Side-chain swaps in a nanobody against a DUF86 domain-containing protein

The surface covered by the binder was mostly helical, with an acidic stretch near the target's N terminus lying beside exposed hydrophobic side chains and a helix from much later in the chain. The binder was a 115-residue nanobody (VHH). All structures and changes in binding came from computation, not experiment.

Target: MKPDVVFLKHILDEIDFLLMATSGKTATDILEDGILQRACARSIEIIGEATKNVSFPLRKLNPQIQWKQFAAMRDKLIHQYFGVNWLIVWDVIENHLPGLRIEIGTLVTTLETTVSHHPIIKENSTP

Starting nanobody: QVQLVESGGALVQPGGSLRLSCAASGFISSIYLMRWYRQAPGKEREWVAGMSSYRGRTSYEDSVKGRFTISRDDARNTVYLQMNSLKPEDTAVYYCNVLASGDYWGQGTQVTVSS

Structure prediction before any mutation:
């Protein structure tokens, strides 16, 4: 079982990629650019899968993050029979991923800071 | 209030080089994307280059690939745009943009490429 921080960092990596790849683009661009479409779909799939793998205890402690919505994002947006609704994909990237980026980034910082602050008491002693 | 300040814009001849700088007047927390945009007279503002904070990945608009390089000096908290092989069509006001908890913009610096 990988630590939660590994999945959180995967989410950050994919959001940062998506926001960069869509810089200077419009909703029309995603409708007409098959390479951009495939990149966006791939990153949304990775975000959804990584979100599903974040442990329940961590999700319970962080209810400000919409875990269920992002875990289900692939299934809502990428339909194997009807294709992908690219305008909704665009809306998610433009209007929802920036908020998630901030929340996951803060959480990673919190987790890494907490682990790094081990008390230095009896470093080489036994009880 | 934190402000972004661009500098380094100048008049240069075609084929010349410039280095633009973008510095924040204070601390900006949770920066995840740094970008350069430009706006030529009578045109809409267009994206030029970007760099992610995580992993430092970079991306460029097609017309500037191989000529422009975005970079970051973490010690000075400064973003740069190195512009080489400048062309008249690069003439524009260049803006720095930082995405964090807010969307921060500078006031722009003028680059003019003219013989």
């Amino acid at each position: 079982m990988k630590p939660d921080v590994v999945f959180l960092k995967h989410i950050l990596d994919e959001i940062d990629f998506l926001l960069m790849a869509t810089s200077g683009k419009t909703a029309t661009d995603i409708l007409e650019d098959g390479i951009l479409q495939r990149a966006c779909a791939r990153s949304i799939e990775i975000i959804g899968e990584a979100t599903k793998n974040v442990s329940f205890p961590l999700r319970k402690l962080n209810p400000q993050i919409q875990w269920k919505q992002f875990a289900a994002m692939r299934d809502k947006l990428i339909h194997q029979y009807f294709g992908v609704n690219w305008l909704i994909v665009w809306d998610v990237i433009e209007n929802h991923l920036p908020g998630l980026r901030i929340e996951i980034g803060t959480l990673v910082t919190t987790l890494e800071t907490t682990v790094s602050h081990h008390p230095i008491i009896k470093e080489n002693s036994t009880p | 209030q934190v402000q972004l300040v661009e500098s380094g814009g100048a008049l240069v001849q075609p084929g010349g080089s410039l280095r633009l700088s973008c510095a924040a007047s204070g601390f900006i927390s949770s920066i995840y994307l740094m970008r350069w945009y430009r706006q030529a007279p009578g045109k809409e503002r267009e994206w030029v280059a970007g760099m992610s904070s995580y992993r430092g990945r970079t991306s460029y608009e097609d017309s500037v690939k191989g000529r422009f390089t975005i970079s970051r000096d973490d010690a000075r908290n400064t973003v740069y745009l190195q512009m080489n092989s400048l062309k008249p069509e690069d003439t524009a006001v260049y803006y720095c943009n930082v995405l964090a908890s807010g969307d921060y913009w500078g006031q722009g610096t003028q680059v003019t490429v003219s013989s």

Residues were numbered sequentially along each chain, not by an antibody scheme. Every swap was in the binder, and target residues are marked as such. Each variant was made from, and compared with, the best design up to that point, called the working design.

Variant 1. Y32->N replaced a CDR1 tyrosine that packed against target L19 and R101. The swap was predicted to stabilize the complex and was carried forward. N32 only grazed target D16 and R101, but the binder shifted: the I31 backbone hydrogen-bonded to target R101, L99 settled against target R101 and I102, and R35 lost its hydrogen bond to target S23. Removing the ring may have let neighboring residues seat better.

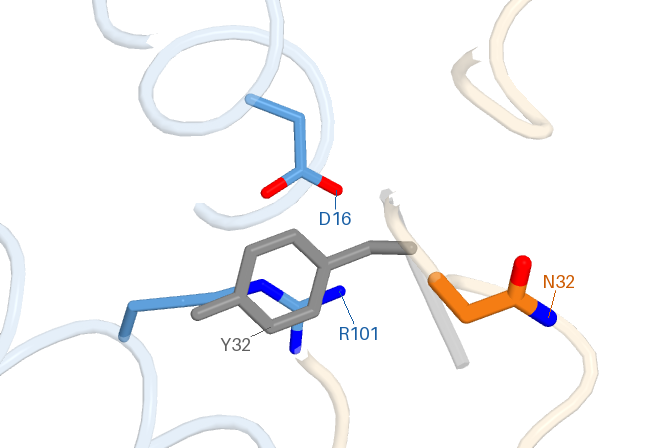
Y32->N near target D16 and R101, with the old binder overlaid on the new pose, the old side chain gray, the new one orange and target residues blue. Throughout, dashed lines are the polar contacts of just the one model drawn; the discussion ignores those that don't recur across predictions.

Variant 2. S29->A in CDR1 was combined with L99->S in CDR3. S29 had lightly touched target V108, T109 and E112, while L99 lay against target R101 and I102. Predicted affinity was much lower, and no reliable pose emerged. Losing the leucine's hydrophobic contact was a plausible cause, though the swaps were not separated.

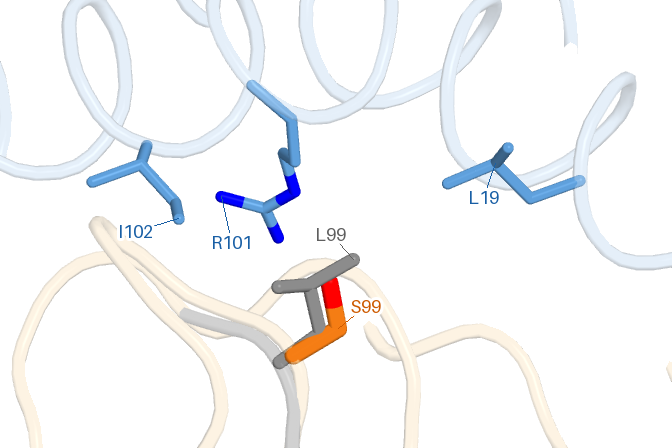
L99->S near target L19, R101 and I102, overlaid on the earlier pose.

Variant 3. Y54->I changed a CDR2 residue that rested on target D13. Predicted affinity was higher, and this became the working design. I54 packed against target K9, L12 and D13, suggesting that a compact, branched side chain fitted this partly hydrophobic stretch of helix better than a flat ring.

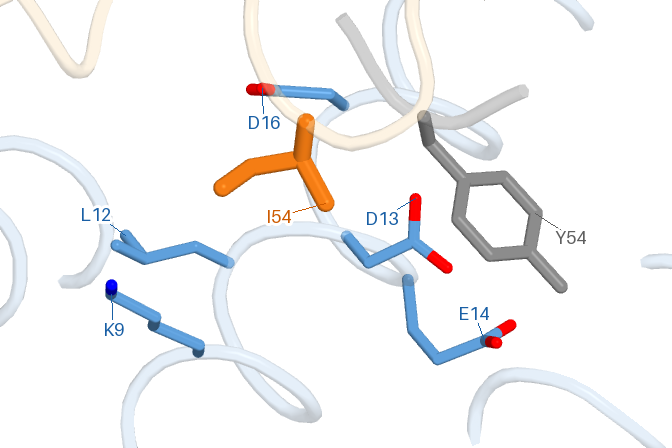
Y54->I beside target K9, L12 and D13.

Variant 4. S30->Y enlarged a CDR1 residue with no steady target contact. Predicted affinity was essentially unchanged, and the swap was not kept. Y30 hydrogen-bonded to target E112, but the N32 backbone lost a hydrogen bond to target R101, so gain and loss may have cancelled.

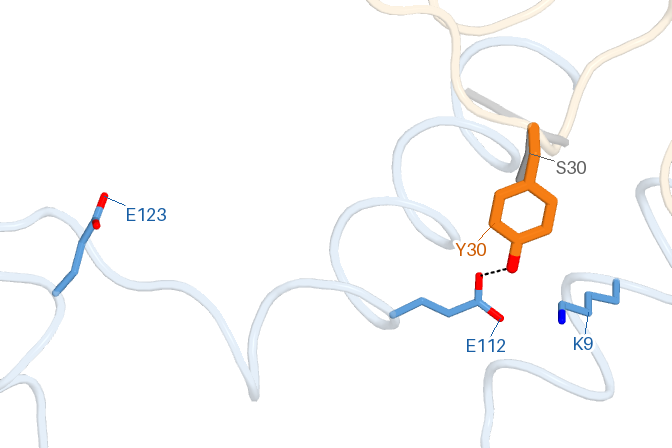
S30->Y near target K9 and E112.

Variant 5. L33->F and I54->Y put rings where L33 had contacted target D16, L19 and M20, and I54 target K9, L12 and D13. The pair was predicted to destabilize the complex. F33 kept the same partners, while Y54 gained a backbone hydrogen bond to target D13 but left target L12. The I31 backbone bond to target R101 also disappeared. The result agreed with the earlier preference for isoleucine, leaving the effect of F33 uncertain.

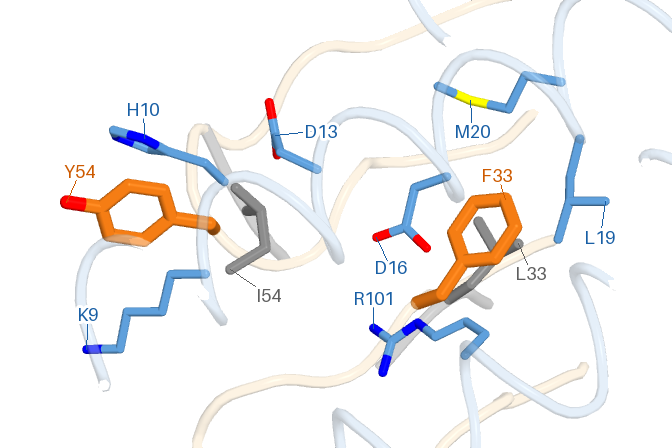
L33->F and I54->Y with target K9, D13, D16, L19 and M20.

Variant 6. I54->Y was next paired with G102->S. I54 had packed on target K9, L12 and D13, and G102 in CDR3 had brushed target I102. Predicted affinity was far lower. Y54 retained target K9 and L12, and S102 made no steady contact. R57 gained a hydrogen bond to the target D13 backbone, but those from S29 to target T109 and from the N32 backbone to target R101 were lost. Replacing a flexible glycine may have added to the tyrosine's cost.

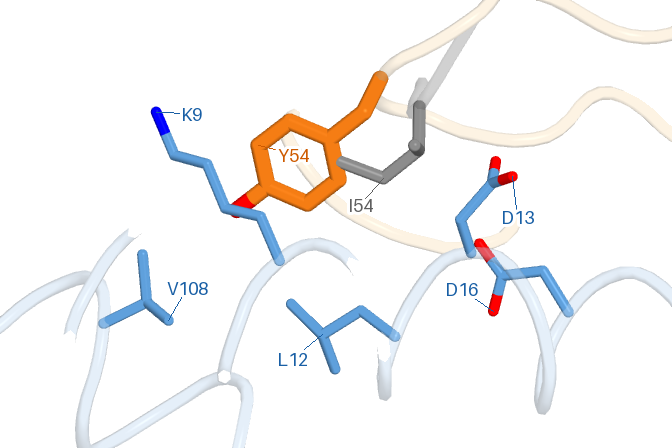
I54->Y beside target K9, L12 and D13.

Variant 7. D103->I altered a CDR3 aspartate that only skimmed target I102. It was predicted to destabilize the complex severely, and the binder could not be placed with confidence. So faint a contact did not explain the loss; the aspartate may have supported the loop's shape.

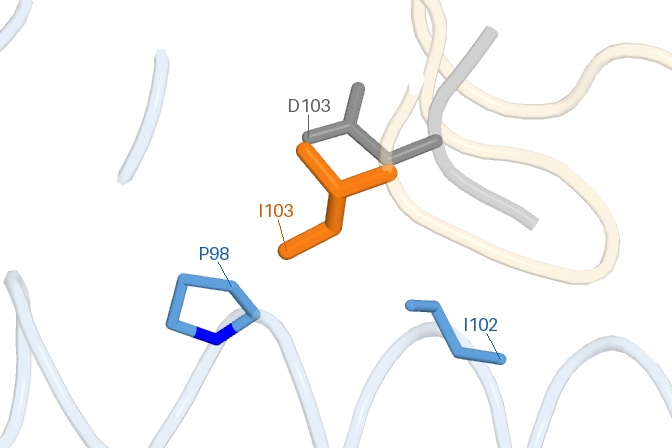
D103->I near target P98 and I102.

Variant 8. F27->L and S30->L were made in CDR1, where F27 grazed target T109 and S30 had no steady partner. Predicted affinity stayed about level, and the working design stood. Neither leucine engaged the target consistently, so their hydrophobic surface probably went unused.

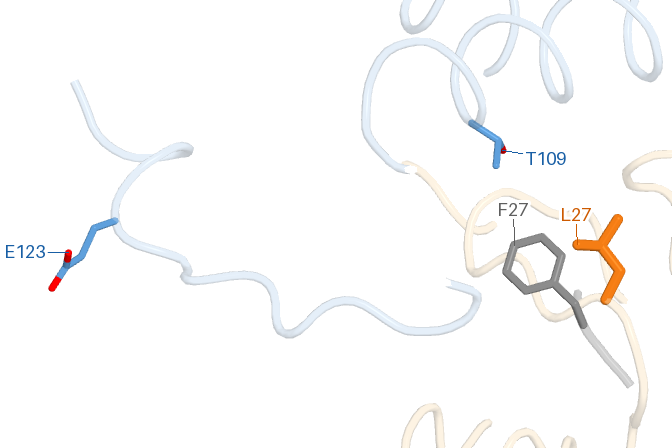
F27->L near target T109 and E123.

Variant 9. S30->N placed an amide at the same uncontacted position. The complex was predicted to be about as stable as before, and the swap was dropped. N30 found no steady partner, and the N32 backbone bond to target R101 was again absent, suggesting that this bond was dispensable.

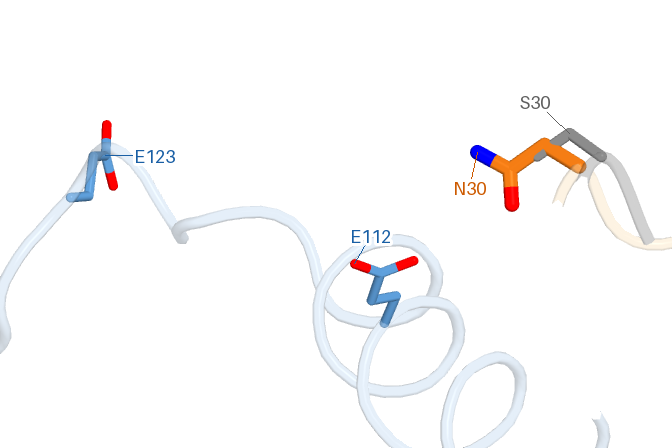
S30->N near target E112 and E123.

Variant 10. G50->K changed a CDR2 glycine in marginal contact with target M20. Predicted affinity was much lower, with no dependable pose. A long, charged side chain probably had little room next to the hydrophobic methionine.

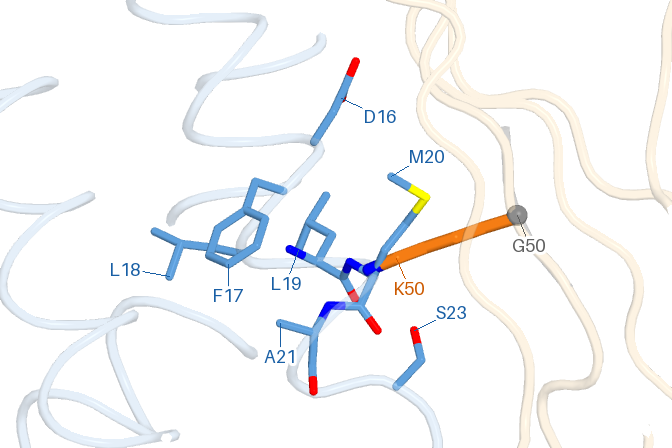
G50->K near target D16, L19, M20 and S23, overlaid on the earlier pose.

Variant 11. S101->V replaced a CDR3 serine that lightly touched target I102 and T106. Predicted affinity hardly moved, and serine was retained. V101 did pack against target T106, but this small added contact was apparently not enough to matter.

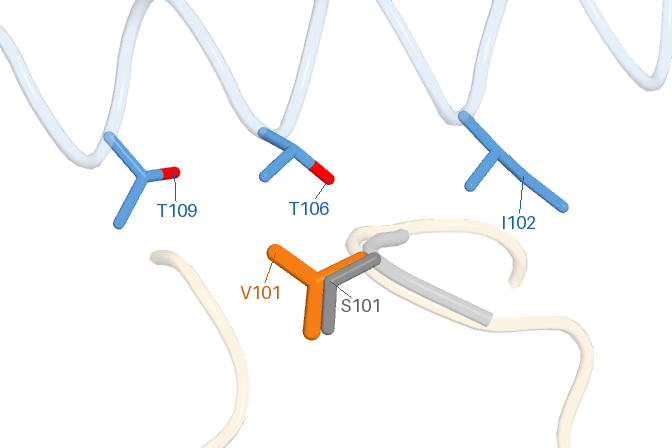
S101->V beside target I102, T106 and T109.

Variant 12. L99->P removed the leucine lying on target R101 and I102. This was predicted to destabilize the complex. The binder moved, bringing P99 onto target L19 and A100 onto target I102. It lost the S29 hydrogen bond to target T109, the N32 backbone bond to target R101 and the packing of S59 on target M20. Proline, short and rigid, probably could not hold CDR3 as leucine had.

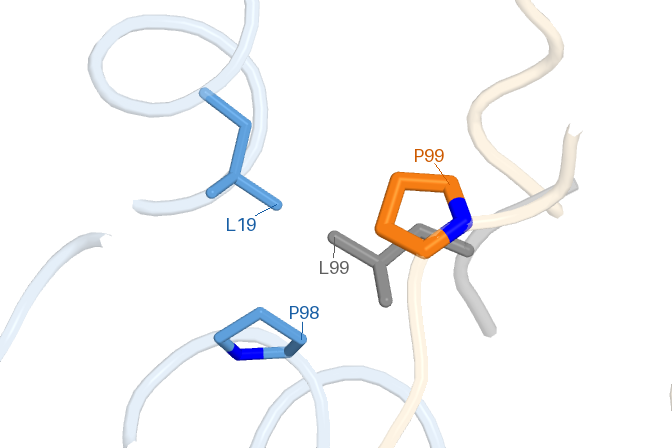
L99->P near target L19 and P98, with the old binder overlaid on the new pose.

Variant 13. S30->K and S52->K introduced lysines at the free CDR1 position and at a CDR2 serine packed against target D16. Predicted affinity was far lower, and no credible pose was found. Since position 30 had tolerated other residues, crowding at 52 was the likelier cause, despite lysine's favorable charge beside an aspartate.

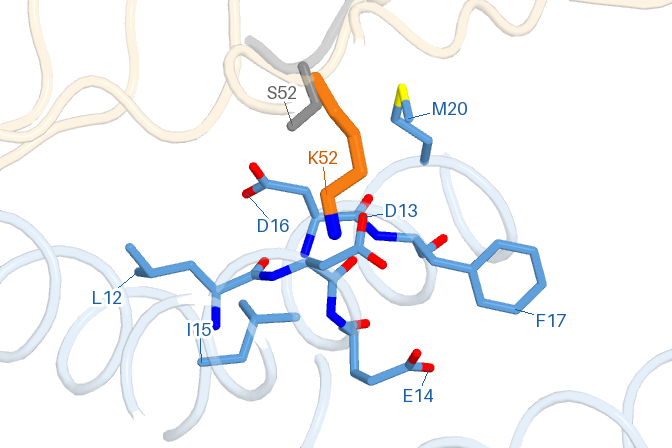
S52->K near target D13, D16 and M20, overlaid on the earlier pose.

Variant 14. N32->Y was combined with I54->R. The N32 backbone had bonded to target R101, and I54 had contacted target K9, L12 and D13. Predicted affinity was about the same, and neither swap was kept. In a shifted pose, Y32 regained target L19 and R101, while S29 and I31 lost their hydrogen bonds and I31 left target V108. R54 packed on target K9 and L12 and formed a salt bridge with target D13, though close to the lysine's like charge. That bridge may have offset the tyrosine's cost.

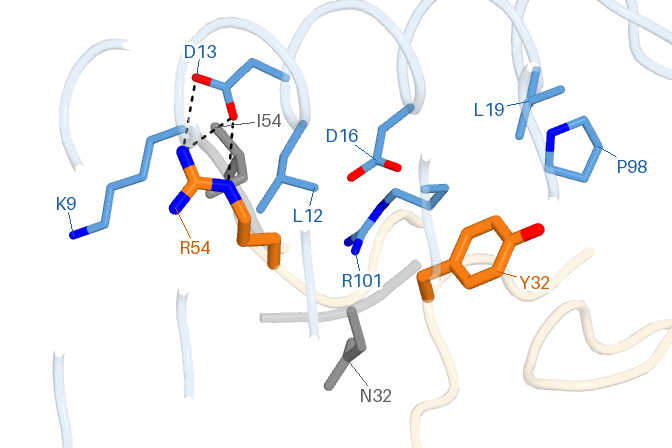
N32->Y and I54->R with target K9, L12, D13, L19 and R101.

Variant 15. F27->Q and I28->L changed the start of CDR1, where F27 brushed target T109 and I28 had no steady contact. No appreciable change in stability was predicted, and the working design remained. Neither new residue held a contact, consistent with a peripheral role for this segment.

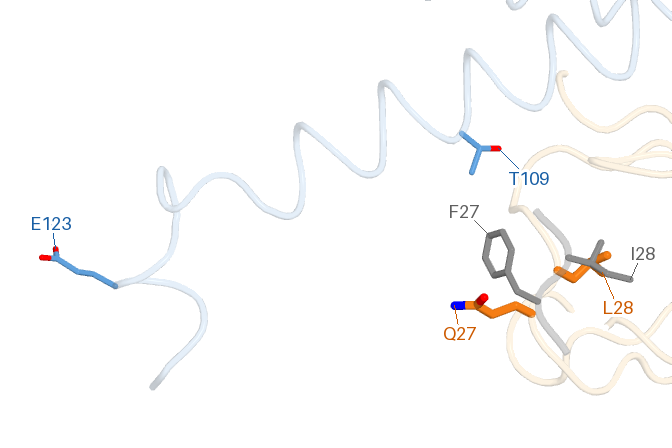
F27->Q and I28->L near target T109 and E123.

Variant 16. R55->S was paired with S101->T. R55 in CDR2 had packed on target D13 and formed a salt bridge with it, and S101 had grazed target I102 and T106. The pair was predicted to stabilize the complex, and both were carried forward. S55 scarcely reached target D13, while T101 packed on target T106. The bridge may have been redundant, as R57 also paired with that aspartate. Valine had made a similar contact at 101 without benefit, and neither swap could be credited alone.

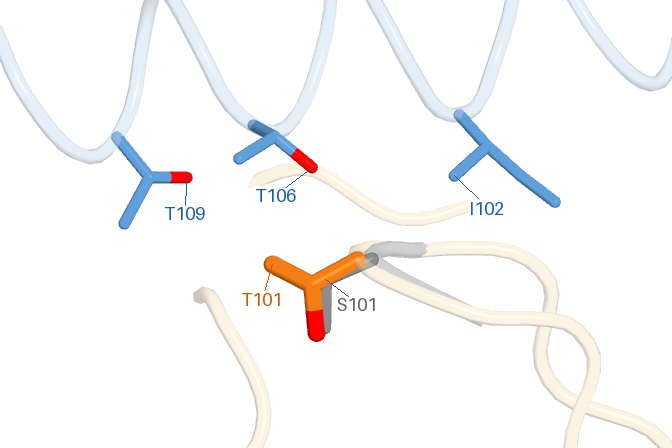
S101->T beside target I102, T106 and T109.

Variant 17. R35->Q and I54->V altered an arginine with no steady target contact and the isoleucine now resting on target L12 and D13. Together they were predicted to destabilize the complex greatly, leaving the pose unresolved. Valine may have been too short, or R35 may have supported the binder's own structure.

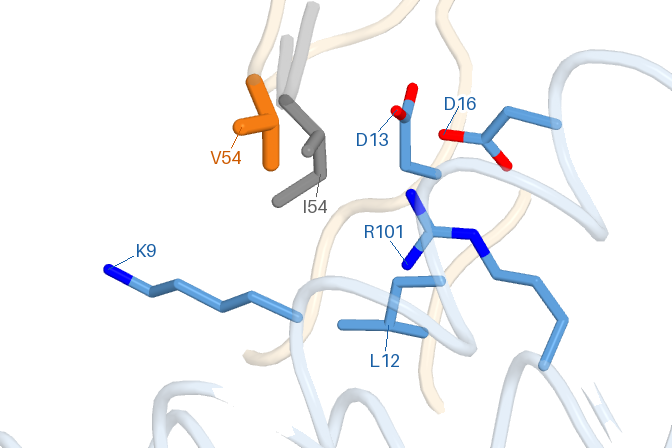
I54->V near target K9, L12 and D13, overlaid on the earlier pose.

Variant 18. S52->A removed the hydroxyl of a serine that packed against target D16 and hydrogen-bonded to it. Predicted affinity was much lower, and no trustworthy pose remained. So small a change pointed to the hydrogen bond as important, since alanine would leave the carboxylate without that partner.

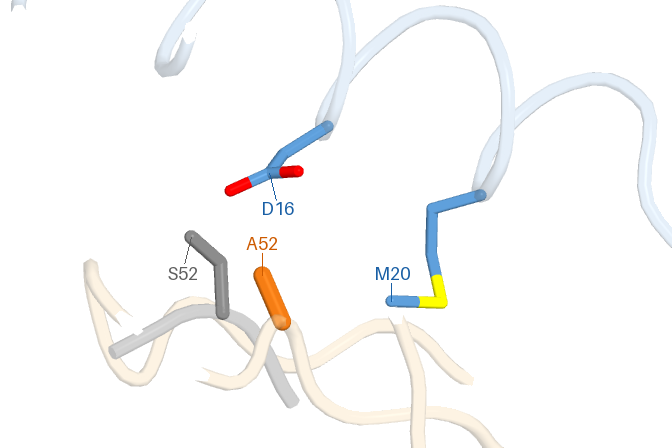
S52->A beside target D16 and M20.

The best design overall was variant 16, carrying Y32->N, Y54->I, R55->S and S101->T. Its interface was modelled with confidence, and its predicted affinity was far higher than that of the starting nanobody.

Final nanobody: QVQLVESGGALVQPGGSLRLSCAASGFISSINLMRWYRQAPGKEREWVAGMSSISGRTSYEDSVKGRFTISRDDARNTVYLQMNSLKPEDTAVYYCNVLATGDYWGQGTQVTVSS

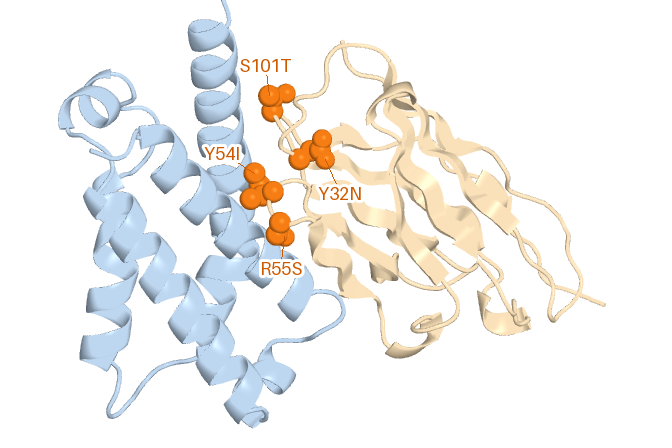
The final complex, with the target pale blue, the binder pale orange and side chains that differ from the start as orange spheres.

Against this target, the predictions favored a small hydrogen-bonding serine at binder position 52 for target D16, and aliphatic side chains on the hydrophobic patches: I54 on target L12 and D13, L99 on target R101 and I102, and L33 on target D16, L19 and M20. A small N32 was favored over tyrosine when tested alone, apparently letting the I31 backbone reach target R101. S55 and T101 were favored as a pair, with T101 on target T106. The final model also placed R57 in a salt bridge with target D13, S29 in a hydrogen bond with target T109, I31 on target V108, S59 on target M20 and framework W47 on target S23, although none of these was tested alone.

The predictions disfavored lysine at binder position 50, loss of the hydroxyl at 52, tyrosine at 54, proline at 99 and isoleucine in place of D103, and probably also lysine at 52 and serine at 99. Positions 27, 28 and 30 tolerated several swaps without predicted gain. Close fit appeared to matter more than added bulk or charge.